# Designing a minibinder against Bifidobacterium excisionase

This site on the excisionase from Bifidobacterium puts two kinds of chemistry side by side: acidic loops that are comfortable in water, and a nonpolar patch of proline, isoleucine and tyrosine. A binder has to cover the greasy surface without leaving the nearby charges buried and unpaired.

Target sequence: MKDSNERPLPSDVPVEDTLTISEFLHSVHHPQEDMTRATIRFGQYAFNQYRKQYGRPPYTRRINGNGPVKVYLDPIEYIFLCSTYEQWRRRQQGKEHA

Starting minibinder, 91 residues: NLSLREKLESFRKALEPYFERVKDGKALEVMKAFLDFFLETVERGTATVEGLRRFFESELSKFEFSPKSRRQAFRFFEAVIRFYEELKRAA

Backbone model:
């Protein structure tokens, strides 16, 4: 199925110049015990904030034939991820979800 | 909304973990020198894309780089220019 929301990573951008959400969370030393949940929850939050800010989805690529996986340009979009992560962390700490 | 100084400080802080991942020390030296120049000229109101590029290329020319390290340095330059253009758009 063609996915109209998919923006494949341009072929001239090496994979090593990108980050997945998991790689980003490791780079900022997110607690390992929360990594699986944060990859999903922060990943969705970042996707929504990216679309809101830039009016387009983040790039995607395939990993070992699996995908599409969202990728963010490193370091160009890393700053977006850092500020978005701090916003997300504050919302997690300041909210009750009972 | 953050002030200009707050935006610049946030940008500098966001780059600290990125710099930890730069393995080529000469590329890191170029990146840090360029970041300092960028931050100074933006705060003084004298930054231009041409001036930033000229400074970056001058710093880069001080060393020889592998293709990978050279590409990494240029990706950093692109990140700074994109941030600068976003600052101008918000002003």

Structures and outcomes here are computed rather than measured, with each binding change reflecting how a structure prediction model rates the variant's interface.

In the initial working design, binder helix 1 lays Phe11, Ala14, Leu15, Pro17 and Tyr18 along the target's Pro75, Tyr78, Ile79 and Cys82, and pairs Arg21 with target Asp74. Binder helix 4 points Arg71 and Arg75 at the target's Glu16–Asp17 loop and gathers Glu78, Ala79 and Arg82 around target Ile76.

## L15V/R21A

L15V/R21A is predicted to diminish binding sharply, and the binder can no longer be placed reliably. Valine shortens the side chain touching target Ile79, while alanine cannot form the salt bridge to target Asp74. Either loss could be responsible.

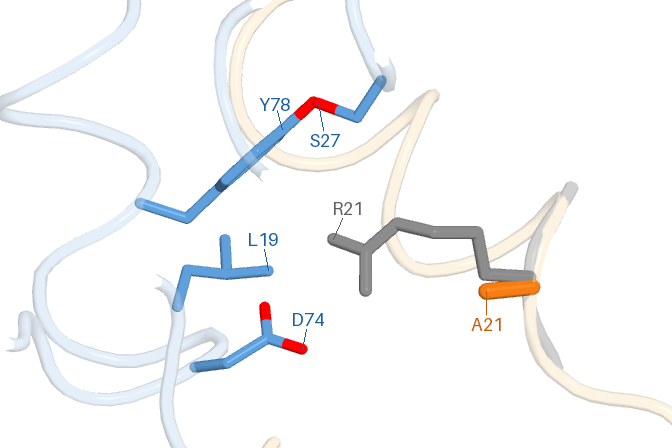
R21A laid onto the earlier pose, with the old side chain gray, the new one orange, and target Leu19, Ser27, Asp74 and Tyr78 blue. These views use one predicted model apiece and draw its polar contacts as dashes; a bond that most other predictions lack is treated as absent in the text.

## R21W/R71Y

R21W/R71Y scores far below the working design and yields no trustworthy pose. Binder Arg21 pairs with target Asp74, and binder Arg71 with target Glu16 and Asp17. Neutral aromatic rings probably make poor partners for these carboxylates.

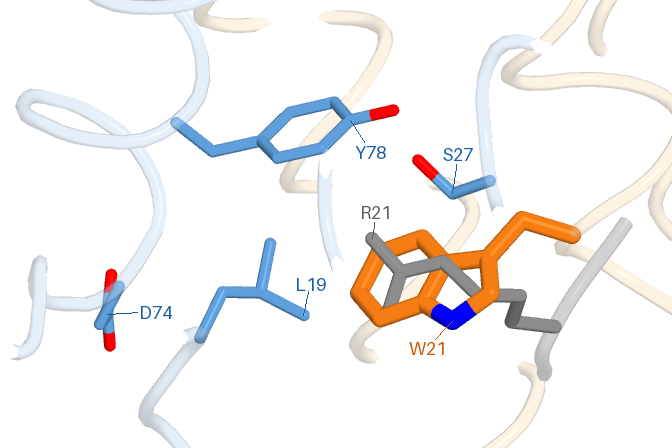
R21W beside target Leu19, Ser27, Asp74 and Tyr78.

## R75Y/A79S

R75Y/A79S is predicted to be very harmful, leaving the binder's placement uncertain. Tyrosine removes the charge that pairs with target Asp17. Serine puts a hydroxyl where alanine meets target Pro75 and Ile76, whose side chains offer it no hydrogen bond.

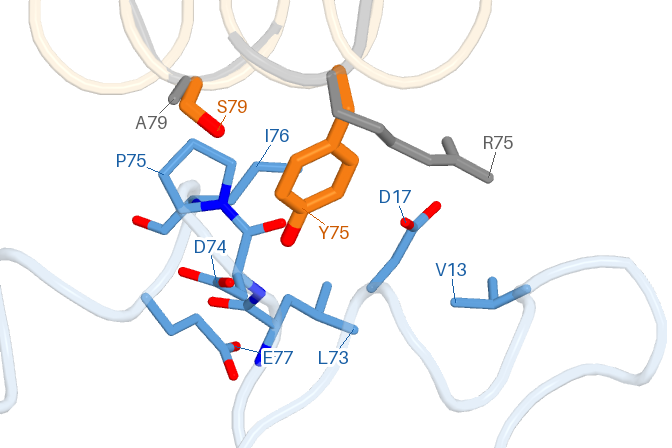
R75Y/A79S laid onto the earlier pose, near target Asp17, Asp74, Pro75 and Ile76.

## R71L/A79G

With R71L/A79G, the design scores below the working design and has no dependable pose. Leucine cannot reproduce the salt bridges to target Glu16 and Asp17. Glycine deletes the methyl group resting on target Pro75 and Ile76, and may also loosen the helix.

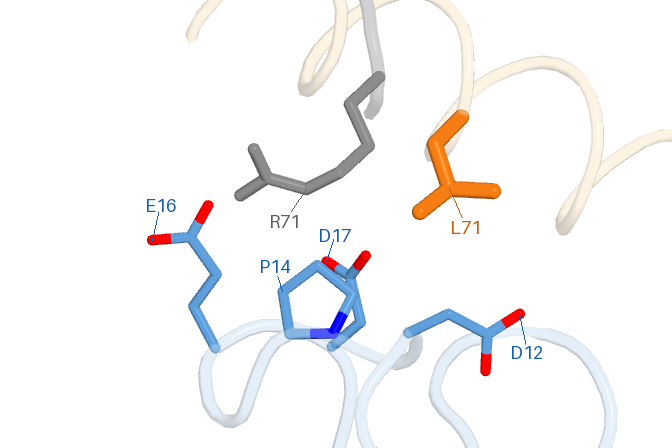
R71L near target Asp12, Pro14, Glu16 and Asp17.

## R21T/A79L

R21T/A79L is predicted to diminish binding greatly. Threonine is too short and too neutral to replace arginine at target Asp74, and leucine may crowd the space alanine fills against target Pro75 and Ile76. Without a reliable pose, both explanations remain tentative.

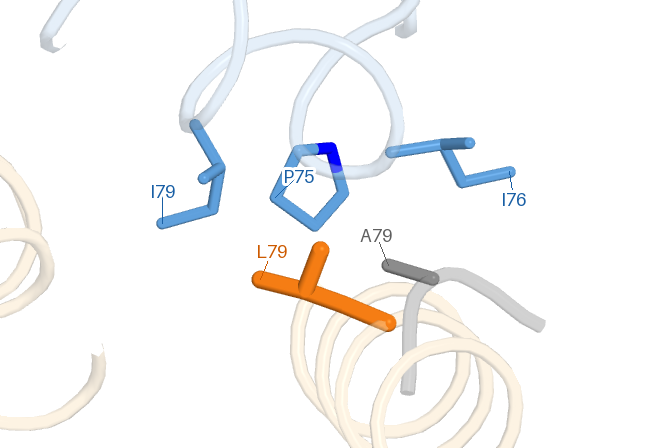
A79L beside target Pro75, Ile76 and Ile79.

## A14R/R21Q

A14R/R21Q scores far lower, with no convincing complex. A long, charged side chain replaces the alanine against target Cys82, where it may not fit. Glutamine can donate hydrogen bonds but brings no charge to target Asp74.

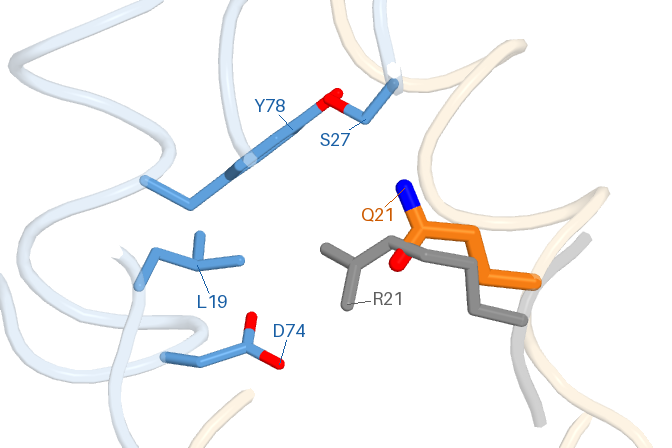
R21Q with target Leu19, Ser27, Asp74 and Tyr78.

## F76L/E78Q

F76L/E78Q is predicted to be harmful. Binder residue 76 still only grazes target Pro75, and glutamine leans on target Ile76 as glutamate does. Elsewhere, binder Tyr18 loses contact with target Tyr78, which may mean the swaps shift how the helices sit.

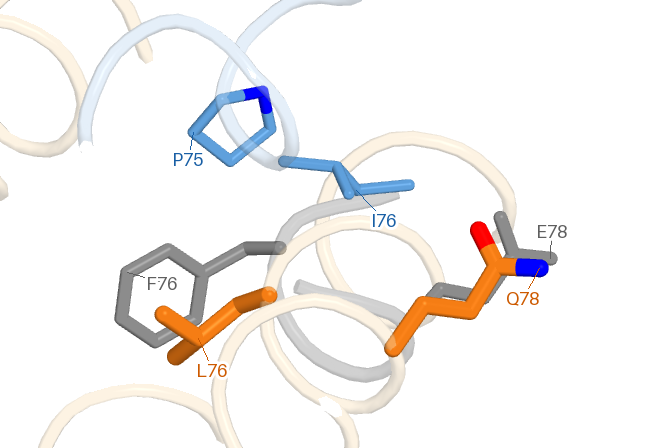
F76L/E78Q next to target Pro75 and Ile76.

## R21H/E86V

The R21H/E86V design scores far below the working design and cannot be positioned with confidence. Binder Glu86 only brushes target Tyr54, so the likelier cause is the shorter, mostly neutral histidine opposite target Asp74, though the swaps are not tested apart.

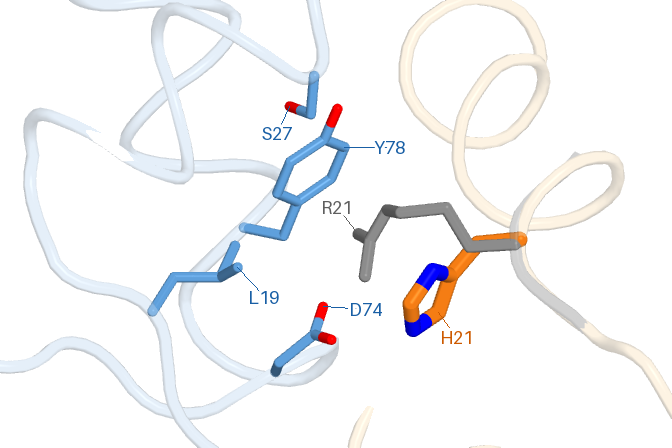
R21H laid onto the earlier pose, near target Leu19, Ser27, Asp74 and Tyr78.

## Y18F/R21V

Y18F/R21V is predicted to be strongly harmful, and no credible pose emerges. Binder Tyr18 lies against target Asp74, Pro75 and Tyr78, and phenylalanine keeps its ring but drops the hydroxyl. With valine also replacing the arginine, target Asp74 is probably left short of polar partners.

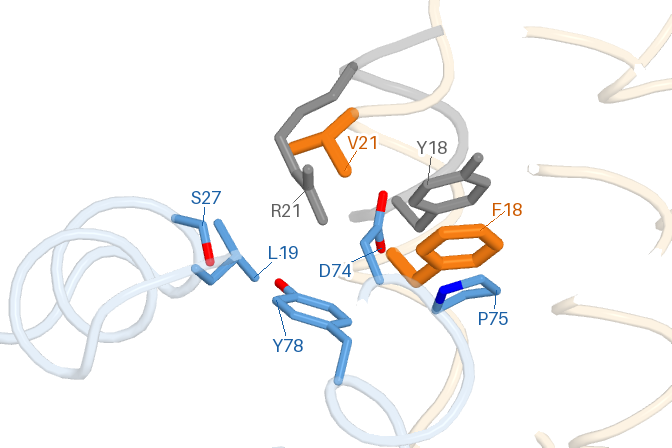
Y18F/R21V among target Leu19, Ser27, Asp74, Pro75 and Tyr78.

## P17T/K68H

P17T/K68H is predicted to boost binding and becomes the working design. Where proline simply touches target Tyr78, threonine hydrogen bonds to it, and also restores a backbone NH to the helix. Histidine gives up lysine's contact with target Glu16. The new hydrogen bond is a plausible source of the gain, but either swap could contribute.

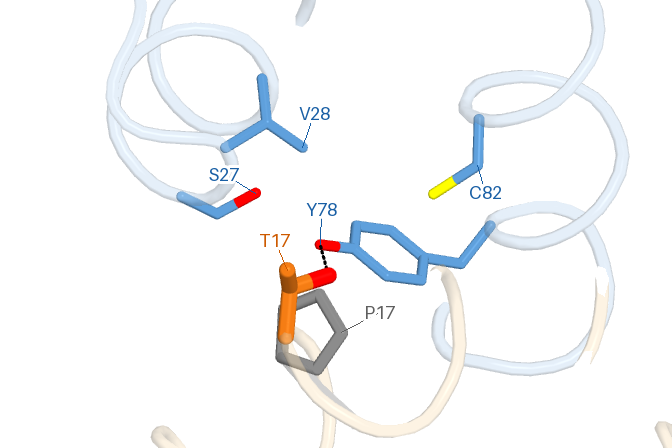
P17T beside target Ser27, Val28, Tyr78 and Cys82.

## Y18I/R82I

Y18I/R82I scores far below the new working design, with its placement unresolved. Isoleucine probably cannot match the tyrosine ring's spread across target Asp74, Pro75 and Tyr78. The second isoleucine has less reach than the arginine lying on target Ile76.

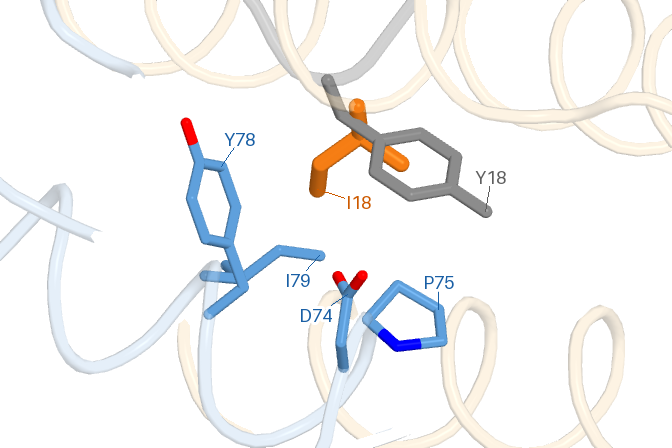
Y18I near target Asp74, Pro75, Tyr78 and Ile79.

## Y18L/R75L

Y18L/R75L is predicted to diminish binding severely, and the binder adopts a different pose. Binder Leu18 keeps target Pro75 but trades target Asp74 and Tyr78 for Ile76 and Ile79. Binder residue 75 exchanges its salt bridge to target Asp17 for contact with target Ile76. The new nonpolar contacts apparently do not compensate.

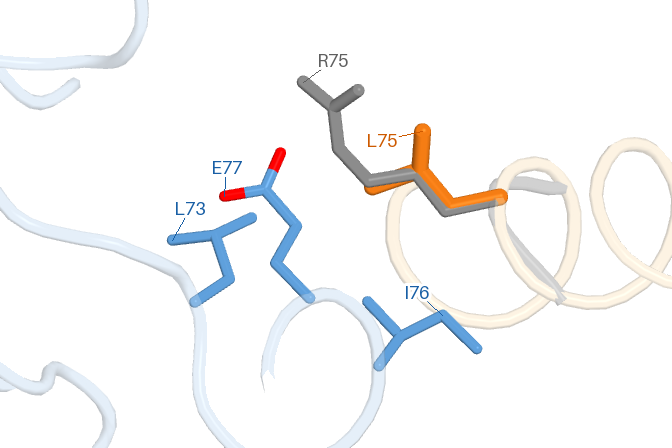
R75L with the old binder laid onto the new pose, near target Leu73, Ile76 and Glu77.

## E20G/R82E

E20G/R82E is predicted to be harmful. Glycine removes a hydrogen bond to target His29, while binder Glu82 still meets target Ile76 but brings negative charge toward an acidic surface. Helix 1 gains some packing on target Tyr78 and Ile79, yet binder Thr17 loses its hydrogen bond and binder Ala79 leaves target Pro75.

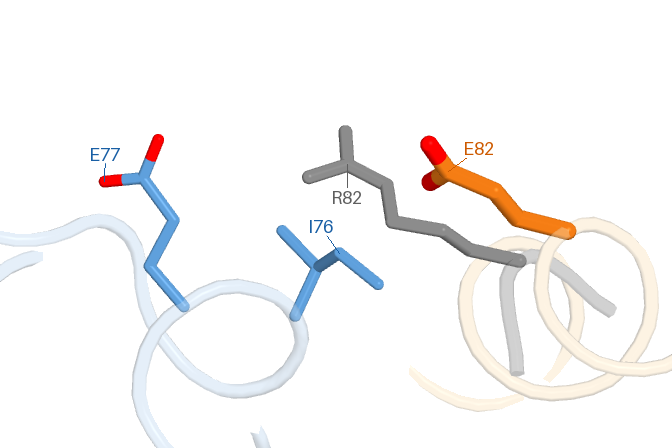
R82E beside target Ile76 and Glu77.

## R21K/A79S

R21K/A79S scores much lower and gives no reliable complex. Lysine keeps the charge but lacks the flat guanidinium of arginine, which here touches target Leu19 and pairs with target Asp74. That shape may matter, but serine facing target Pro75 and Ile76 could equally explain the drop.

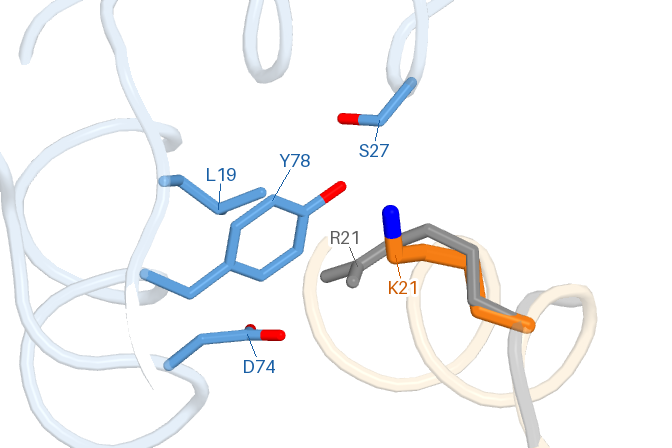
R21K laid onto the earlier pose, near target Leu19, Ser27, Asp74 and Tyr78.

## F11I/A14Q

F11I/A14Q is predicted to be very harmful, and the pose becomes uncertain. Isoleucine removes the aromatic ring on target Ile79, and glutamine adds polar bulk where alanine meets target Cys82. Both may spoil a close nonpolar fit.

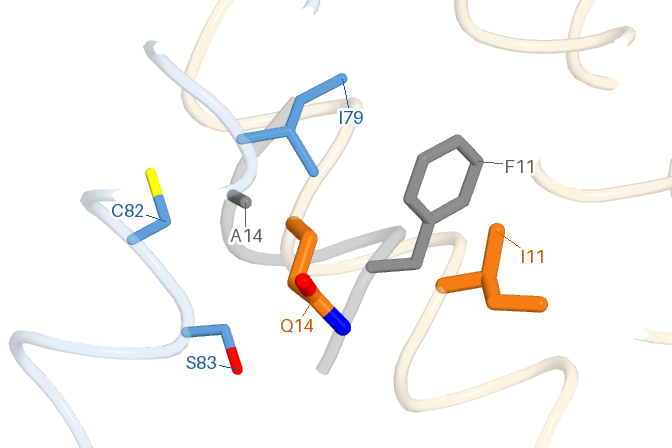
F11I/A14Q near target Ile79, Cys82 and Ser83.

## R82Y/F83H

R82Y/F83H is predicted to be helpful, and both swaps are kept. Tyrosine preserves arginine's contact with target Ile76, offering a broad ring to that nonpolar side chain. Binder Phe83 has no consistent target contact, whereas histidine hydrogen bonds to the backbone of target Ile76 and touches target Ile79. Binder Ala14 also reaches that isoleucine, while binder Thr17 goes from hydrogen bonding with target Tyr78 to resting against it.

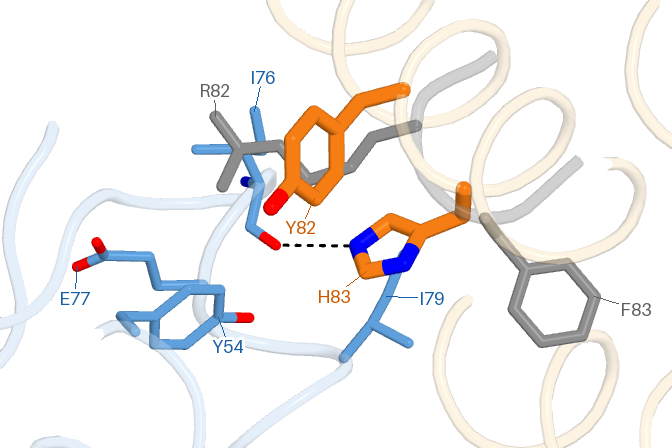
R82Y/F83H among target Tyr54, Ile76, Glu77 and Ile79.

## H68R/L87R

H68R/L87R scores far below the working design. Where histidine skims target Glu16, binder Arg68 lies against it, hydrogen bonds to its backbone and forms a salt bridge with target Asp74. Binder Gln72 gains a hydrogen bond to target Asp17, and binder residue 87 has no lasting target contact in either form. However, binder Glu20, Ala79 and Tyr82 lose their links to target His29, Pro75 and Ile76, respectively. The added polar contacts may come at the expense of the fit elsewhere.

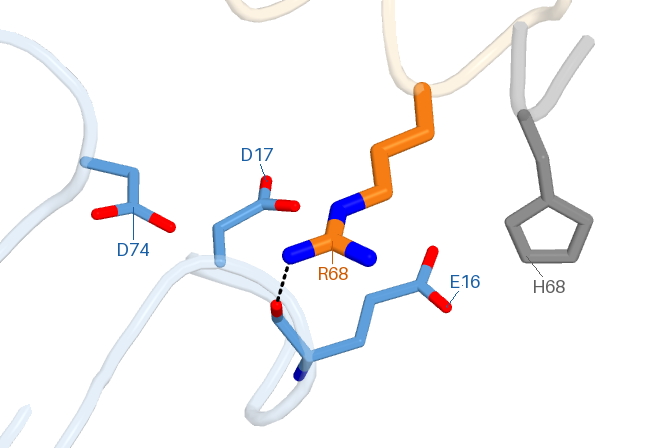
H68R beside target Glu16, Asp17 and Asp74.

## S10E/L15M

S10E/L15M is predicted to diminish binding sharply, with no dependable pose. Binder Ser10 has no regular target contact, and methionine keeps the nonpolar character of the leucine on target Ile79. The contacts do not explain this result.

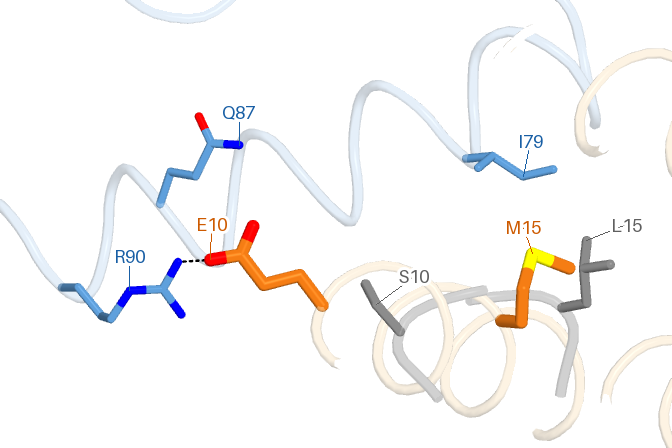
S10E/L15M near target Ile79, Gln87 and Arg90.

## L15M/F19L

L15M/F19L scores above the working design and replaces it. Methionine meets target Ile79 as leucine does, and binder residue 19 stays without a steady target partner. Binder Arg21 gains contact with target Ser27, while binder Arg75 loses packing against target Asp17 but keeps the salt bridge. Repacking within the binder may explain the gain. Since L15M appears in both designs, the previous drop probably reflects S10E, or methionine's need for a smaller neighbor at binder position 19.

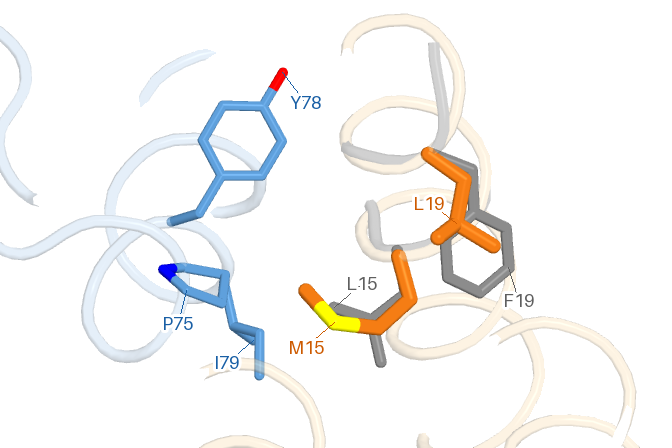
L15M/F19L near target Pro75, Tyr78 and Ile79.

## L15M/P17T/F19L/K68H/R82Y/F83H

The best design overall carries these swaps. It scores far above the start, and its interface is predicted with confidence.

Final sequence: NLSLREKLESFRKAMETYLERVKDGKALEVMKAFLDFFLETVERGTATVEGLRRFFESELSKFEFSPHSRRQAFRFFEAVIYHYEELKRAA

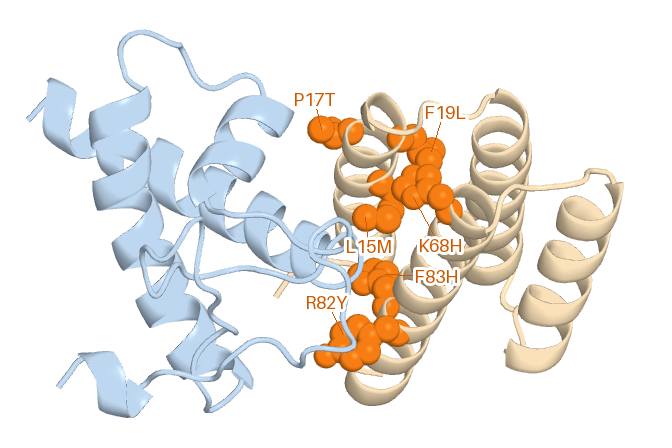
The final complex, with the target pale blue, the binder pale orange and side chains that differ from the start as orange spheres.

## What the target wants

The predictions favor a close nonpolar fit bordered by arginines, although paired swaps make each position's role an inference. Binder Arg21 pairs with target Asp74, binder Arg71 with target Glu16 and Asp17, and binder Arg75 with target Asp17. Every design that replaces one of them scores lower, including one with lysine at position 21.

On the nonpolar patch, the favored binder spreads Tyr18 over target Asp74, Pro75 and Tyr78, and sets Phe11 and Met15 on target Ile79. Small alanines suit binder position 14, against target Ile79 and Cys82, and binder position 79, against target Pro75 and Ile76. The predicted gains preserve this core chemistry while placing binder Thr17 on target Tyr78, binder Tyr82 on target Ile76 and binder His83 on target Ile79. Binder Glu20 keeps its hydrogen bond to target His29.

The predictions argue against neutralizing the three arginines, replacing binder Tyr18, changing the size or polarity of the two alanines, or adding a salt bridge at the cost of packing on target Pro75 and Ile76.